The target was a DUF6299 domain-containing protein from Streptomyces.

Target sequence: MRIPARRMTLTAFSALAATALFATPALATVFHQGISLRPEARITADGSVVLSGTYQCELSPASAAIQIKATVVQDATRLSIGAGEVFCDGREHIWEAVSPMTGGLHPGAARAVAELQEIHMTGLMPRALSTVAEDRQDIEVTVDHR

Starting minibinder: SLEEKFKATLPELKQMMAGDLRQFQAAIGNKARLAEVLEEIFSKPREMYKKIADFSPAHKKVLEKVSAEVMFKIYIILENEANQ

The predicted pose of the binder on its target:
């Protein structure tokens, strides 16, 4: 008597479904990460480029820090800008990223992405950098008036 | 106390590392100088990490966080240099 392979397949699918249902709640609750990007990059009178938005984060036990990277792409120009201090207390905060140089950006349409990036360290040795939230926007590069 | 020493020392460490980051930015294009500045930046938290045997795990986590934040700024500088 032959036992069809279908019986083993059904058993395997049931085990996989049960495993998925037991995914740890800690992973679900740890990932309350979010970031938003205002659809404007401002060139200030001193030639700095400013982007801003909001974020919220919770730091996992395995990570040393979360930081914000904002990247602007316009024509052939690509400029990455780090934000100021990041507080991962689960509450929403404002972020601002300031580059002291325009990097070739000019007024007009551009694309931007803001990322919350988690840094994993072993002691003082960096081990990994992971994006845990992002926002991608078509943006306008504008010039501040003095 | 140890907590008071840590609280007094941490802002000074952050200021020195910020000054070193400016030197790092200025040294772009000179490989030997970049290596020297990078070693100078991270020698400070490394020596603090080693010398204070009584640091609590919380104090060590703060040093790791500060070091990670500085490494991230270096990463951004290097990424922009590669994009040129």
């Amino acid at each position: 008597m032959r036992i069809p392979a279908r019986r083993m397949t059904l058993t395997a699918f049931s085990a996989l479904a049960a495993t998925a249902l037991f995914a740890t709640p800690a992973l679900a609750t740890v990932f309350h990460q979010g970031i938003s990007l205002r659809p404007e990059a401002r060139i200030t009178a001193d030639g700095s480029v400013v982007l801003s938005g909001t974020y919220q984060c919770e730091l996992s036990p395995a990570s040393a820090a979360i930081q914000i990277k904002a990247t602007v792409v316009q024509d052939a120009t690509r400029l990455s800008i780090g934000a100021g201090e990041v507080f991962c207390d689960g509450r929403e905060h404002i972020w601002e990223a300031v580059s002291p140089m325009t990097g070739g950006l000019h007024p007009g349409a551009a694309r931007a992405v803001a990322e919350l990036q988690e840094i994993h360290m072993t002691g003082l040795m960096p081990r990994a950098l992971s994006t845990v939230a992002e926002d991608r926007q078509d943006i306008e590069v504008t010039v501040d008036h003095r | 106390s140890l907590e008071e020493k840590f609280k007094a020392t941490l802002p000074e460490l952050k200021q020195m590392m910020a000054g070193d980051l400016r030197q790092f930015q200025a040294a772009i294009g000179n490989k030997a100088r970049l290596a020297e500045v990078l070693e100078e930046i991270f020698s400070k938290p490394r020596e603090m990490y080693k010398k204070i045997a009584d640091f609590s795990p919380a104090h060590k986590k703060v040093l790791e966080k500060v070091s990670a934040e500085v490494m991230f700024k270096i990463y951004i500088i290097l990424e922009n240099e590669a994009n040129q």

All structures were computed, and each mutation's effect came from comparing predicted interfaces rather than from measurement.

## Mutant 1: I76F

I76, in the binder's third helix, rested against target K69. All told, the I76F variant was predicted to bind far more weakly than the starting design, which remained the incumbent. The ring reached target K69, I81 and G82, but binder Y75 lost its hydrogen bond to K69, and binder F72 drew away from target I68 and Q117. The extra bulk probably unsettled its neighbors.

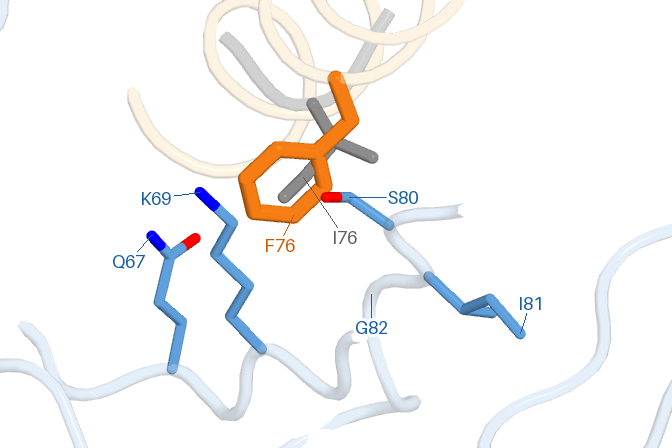
I76F beside target Q67, K69, S80, I81 and G82, with the old side chain gray, the new one orange and target residues blue. In every panel, a dashed line is a polar contact in that particular model; the text follows the consensus of the predictions, so the two can differ.

## Mutant 2: E79Y

One turn along, binder E79 formed a salt bridge with target K69 and a hydrogen bond with target S80. When E79Y was modeled, the complex was greatly destabilized. The tyrosine could not be placed reliably, so its contacts were unknown, but a large neutral ring was plausibly a poor substitute for a carboxylate facing lysine.

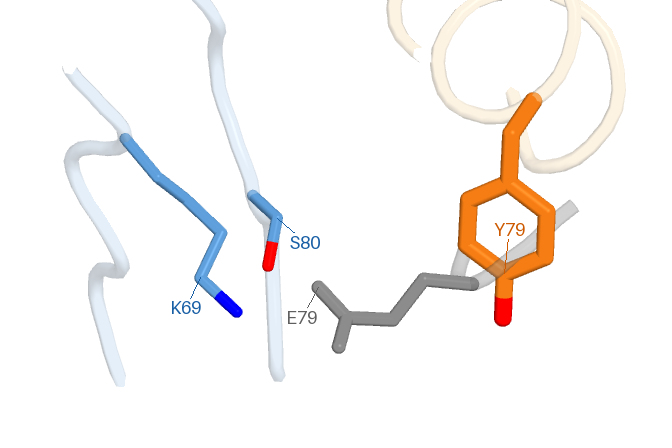
E79Y overlaid on the earlier design's pose, with target K69 and S80.

## Mutant 3: Y49D

Y49, in the binder's second helix, lay against target L124. Predicted binding after Y49D was stronger, and this mutant became the incumbent. The aspartate only grazed L124, but binder L13, F42 and E64 gained contacts with target L124, M125 and M121, respectively. Removing the ring may have let this stretch of the target settle closer to the binder.

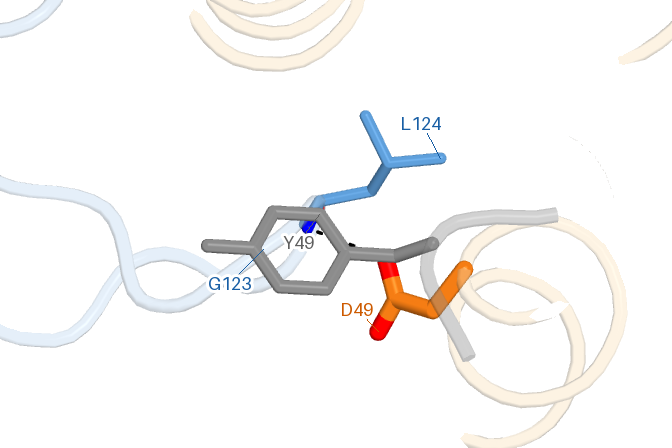
Y49D near target G123 and L124, with the old binder overlaid on the new pose.

## Mutant 4: F72H

From the third helix, binder F72 covered the target's strand residues Q67, I68, K69, Q117, I119 and L129. All told, the F72H variant was expected to bind much like the incumbent, and it was not kept. Histidine still met Q67 and I119 and formed a hydrogen bond to Q117, which perhaps offset the lost packing. Elsewhere, target E85 paired with binder K65 but came near the like charge of binder E69.

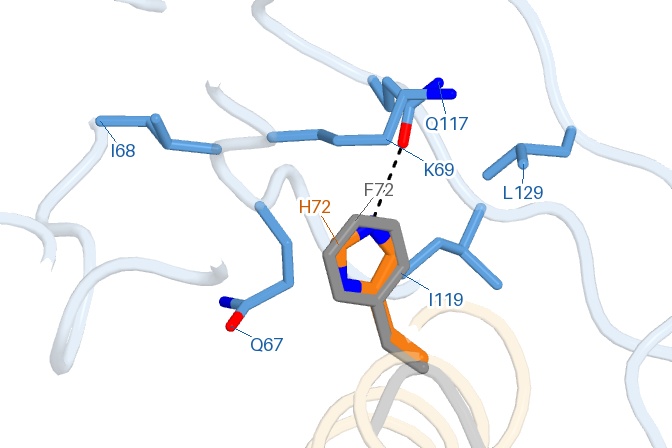
F72H among target Q67, I68, K69, Q117, I119 and L129.

## Mutant 5: L63M

Binder L63, earlier in the same helix, only brushed target L124. When L63M was modeled, the complex was essentially unaffected, and leucine stayed. Methionine made equally slight contact, suggesting that neither hydrophobic side chain contributed much at this edge.

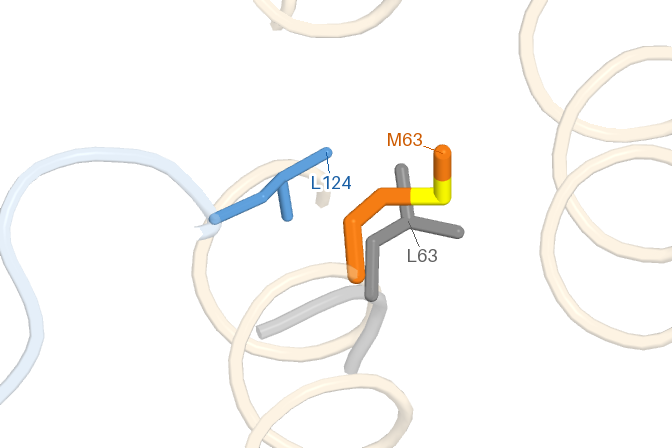
L63M beside target L124.

## Mutant 6: K31Q

K31, in the binder's second helix, had no consistent contact with the target. Computed binding after K31Q was about the same, so the incumbent stood. Glutamine merely skimmed target P4 and A5, and the lost charge apparently had no partner at the interface.

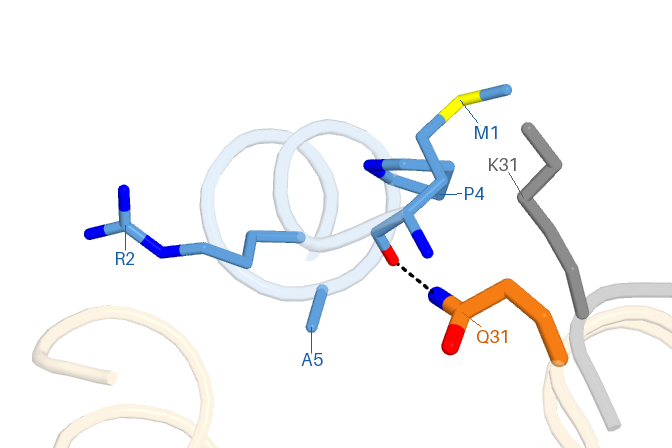
K31Q with target M1, R2, P4 and A5.

## Mutant 7: A82M

Near the end of the third helix, binder A82 lightly touched target R6. All told, the A82M variant bound no differently in the prediction and was set aside. Methionine found no lasting target contact, which probably explained why its added hydrophobic surface brought nothing.

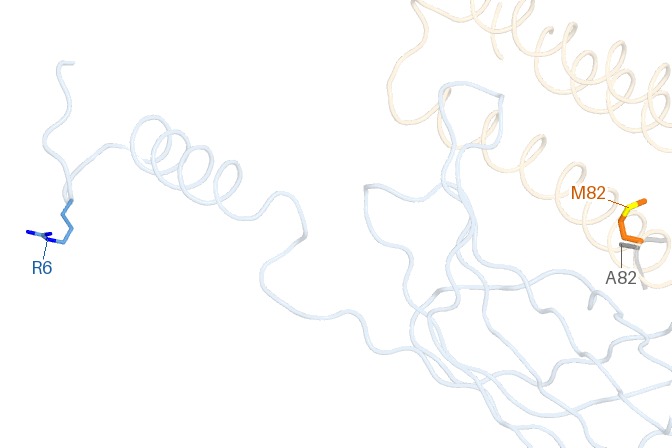
A82M with target R6.

## Mutant 8: L13W

From the first helix, binder L13 pressed against L124 in a target loop. When L13W was modeled, the complex was destabilized, and the mutation was dropped. Tryptophan still met L124, but binder S67 lost both its packing and its backbone hydrogen bond to that residue, and binder E64 parted from target M121. The large indole may have nudged the loop out of place.

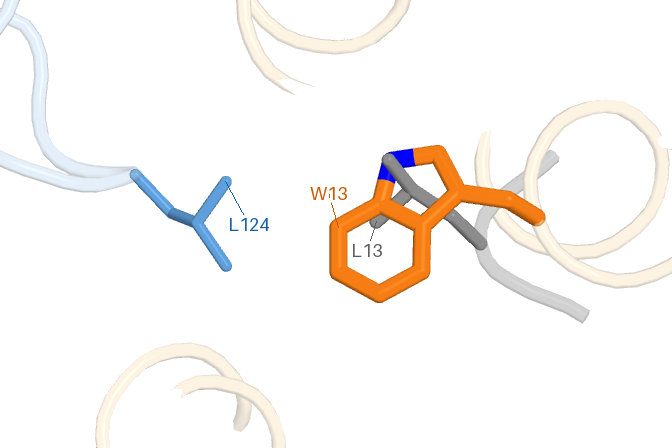
L13W beside target L124.

## Mutant 9: S67V

Binder S67, in the third helix, touched target L124 and hydrogen-bonded to its backbone. Predicted binding after S67V was little changed, and serine was retained. Valine gave up the hydrogen bond but nestled against target M121 and L124, while binder E64 gained contact with L124 and binder L13 lost it. Compact nonpolar packing seemed a fair exchange for the polar bond.

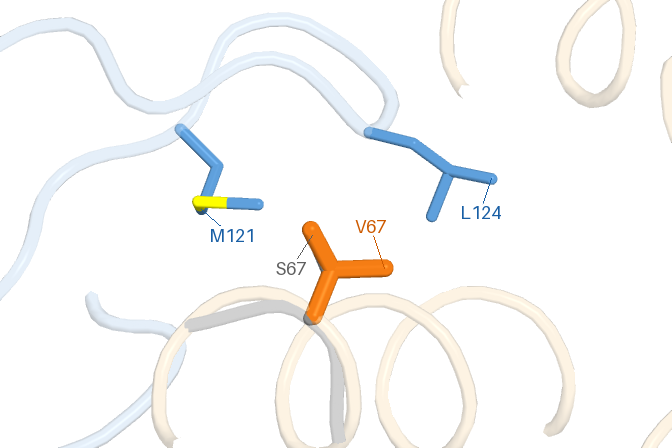
S67V with target M121 and L124.

## Mutant 10: I52M

Binder I52 leaned on target L124 from the second helix. All told, the I52M variant was computed to bind about as well as the incumbent, which it did not replace. Methionine kept the contact and no others changed, so either hydrophobic side chain appeared adequate.

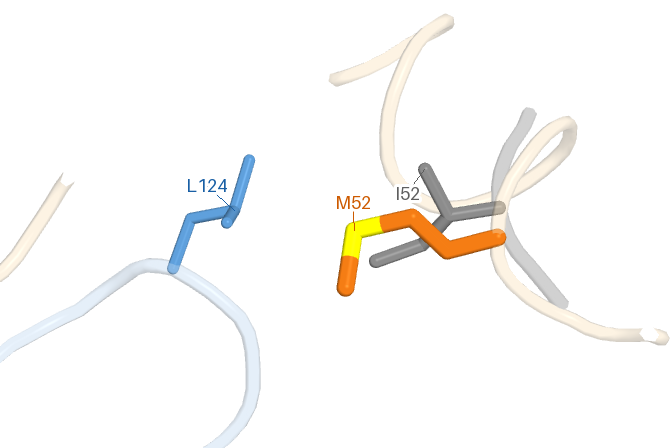
I52M beside target L124.

## Mutant 11: F42A

Binder F42, also in the second helix, lay against target M125 and P126. When F42A was modeled, the complex was about as stable as before, and the incumbent remained. Alanine scarcely reached M125 and lost P126. The contacts did not explain why losing the ring cost so little.

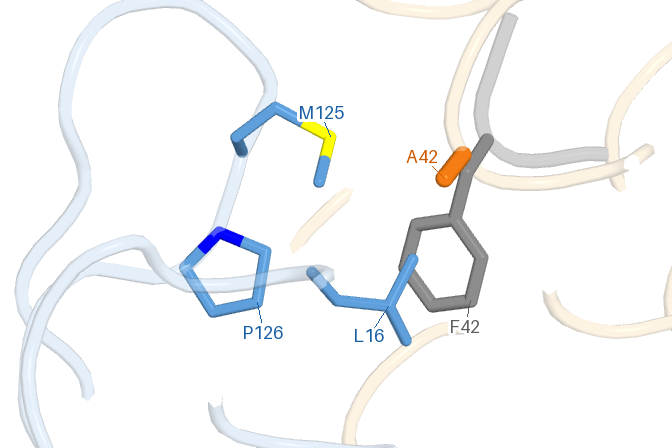
F42A with target L16, M125 and P126.

## Mutant 12: P45L

Binder P45 sat within the second helix without any persistent target contact. Binding after P45L was predicted to be stronger, making Y49D+P45L the incumbent. Leucine engaged target L124 and M125, while binder D49 gained target G123 and binder E64 lost target M121. Those last two shifts also occurred in several neutral mutants, so the gain more likely came from covering the two hydrophobic side chains. Replacing proline may also have steadied the helix.

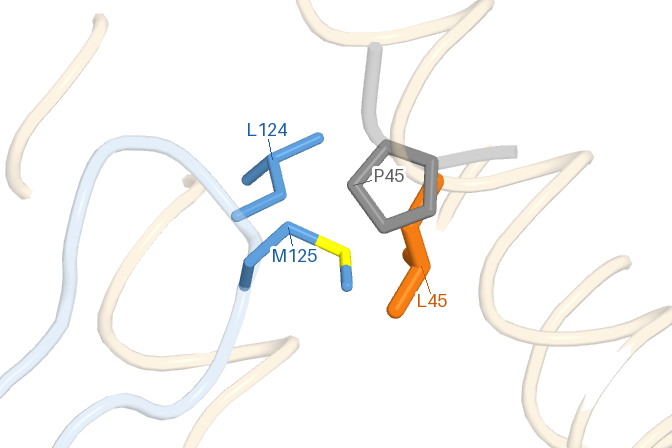
P45L beside target L124 and M125.

## Mutant 13: S67Y

In the new incumbent, binder S67 still touched target L124 and bonded to its backbone. All told, the S67Y variant was predicted to bind far more weakly and was discarded. Tyrosine hardly met L124, and binder L13 lost its hold on that residue too. Since valine had been tolerated without the hydrogen bond, the ring's size was the likelier cause.

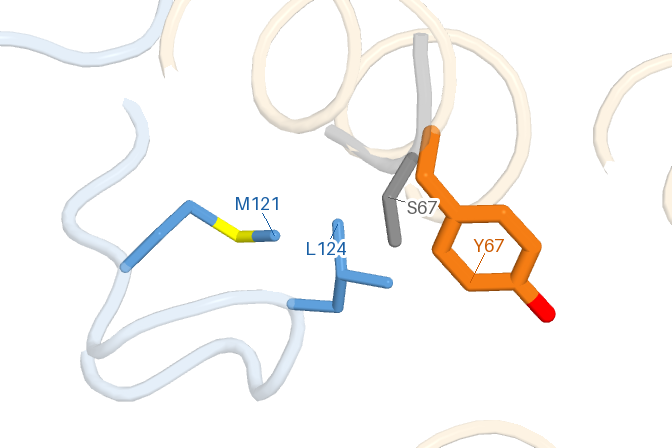
S67Y with target M121 and L124.

## Mutant 14: F72D

Binder F72 continued to span target Q67, I68, K69, Q117, I119 and L129. When F72D was modeled, the complex was destabilized, so phenylalanine stayed. Aspartate kept only Q67, binder A68 separated from target I119, and binder Y75 lost its hydrogen bond to target K69. Given that histidine was tolerated, this partly hydrophobic surface seemed to prefer a ring to a short, charged side chain.

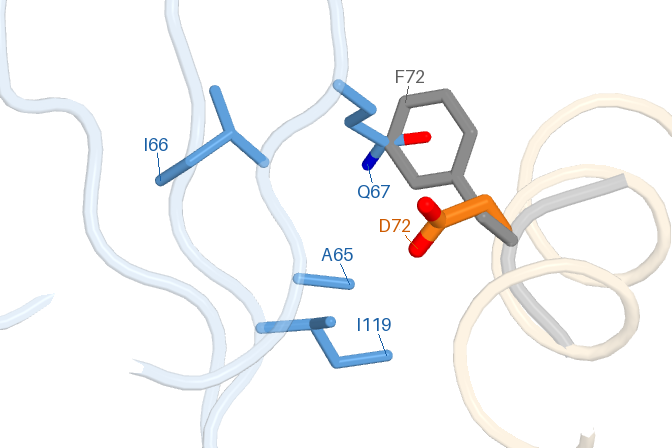
F72D near target A65, I66, Q67 and I119, with the old binder overlaid on the new pose.

## Mutant 15: F42L

Binder F42 still contacted target M125 and P126. Modeled binding after F42L was much the same, and the mutation was not carried forward. Leucine held only M125. Together with the alanine result, this suggested that the interface depended little on this side chain.

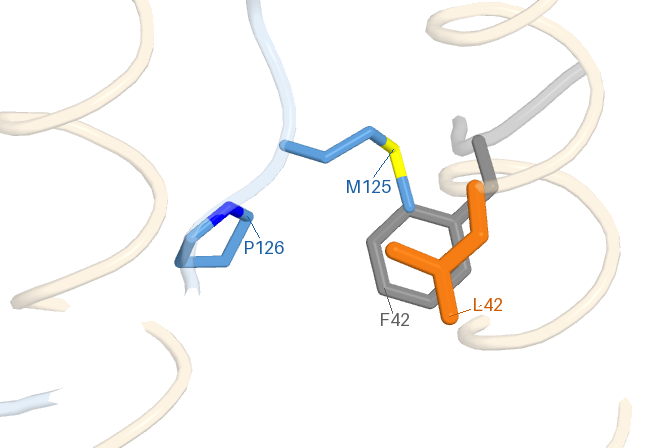
F42L beside target M125 and P126.

## Mutant 16: E79D

Binder E79 lay along target K69, forming a salt bridge to it and a hydrogen bond to target S80. All told, the E79D variant was expected to bind no differently, leaving the incumbent in place. Aspartate preserved both bonds and added a salt bridge to target R78, without evident benefit. Set beside E79Y, this suggested that an acidic group mattered more than its exact reach.

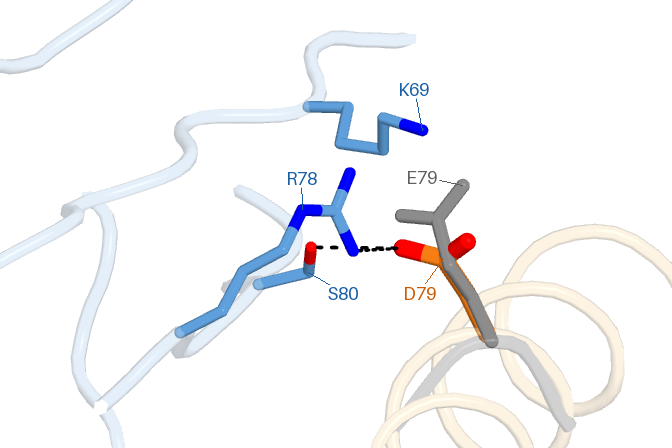
E79D with target K69, R78 and S80.

## The final design

The best design overall was Y49D+P45L. Its interface was modeled with confidence, and it was predicted to bind far more strongly than the start.

Final sequence: SLEEKFKATLPELKQMMAGDLRQFQAAIGNKARLAEVLEEIFSKLREMDKKIADFSPAHKKVLEKVSAEVMFKIYIILENEANQ

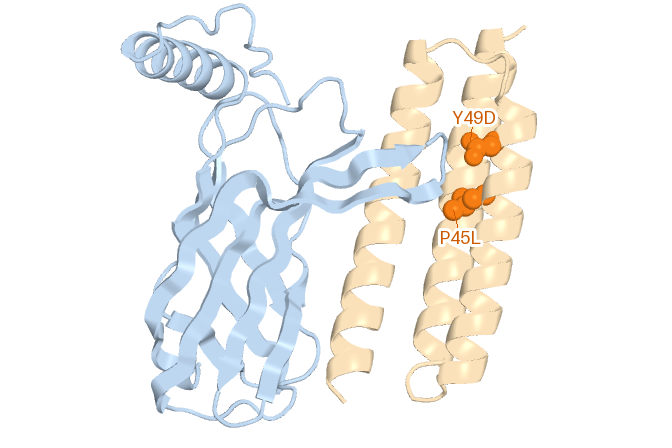
The final complex, with the target pale blue, the binder pale orange and the side chains changed by Y49D+P45L as orange spheres.

## What the target preferred

The predictions favored a close, largely hydrophobic cradle around target G123 through P126. Binder L13, L45, M48 and I52 surrounded target L124, while binder D49 and S67 hydrogen-bonded to its backbone in the final model. Leucine suited binder positions 13 and 45, isoleucine or methionine suited 52, and small side chains suited 49 and 67. Large aromatics at 13, 49 or 67 were disfavored, as was proline at 45.

Across the target's strands, the predictions favored a ring at binder position 72, either phenylalanine or histidine, and an acid of either length at 79, facing target K69 and S80. Binder Y75 and N80 also hydrogen-bonded to that pair, though neither was varied. The substitutions to avoid here were aspartate at 72, phenylalanine at 76 and tyrosine at 79. The changes tried at binder positions 31, 42, 63 and 82 made little predicted difference.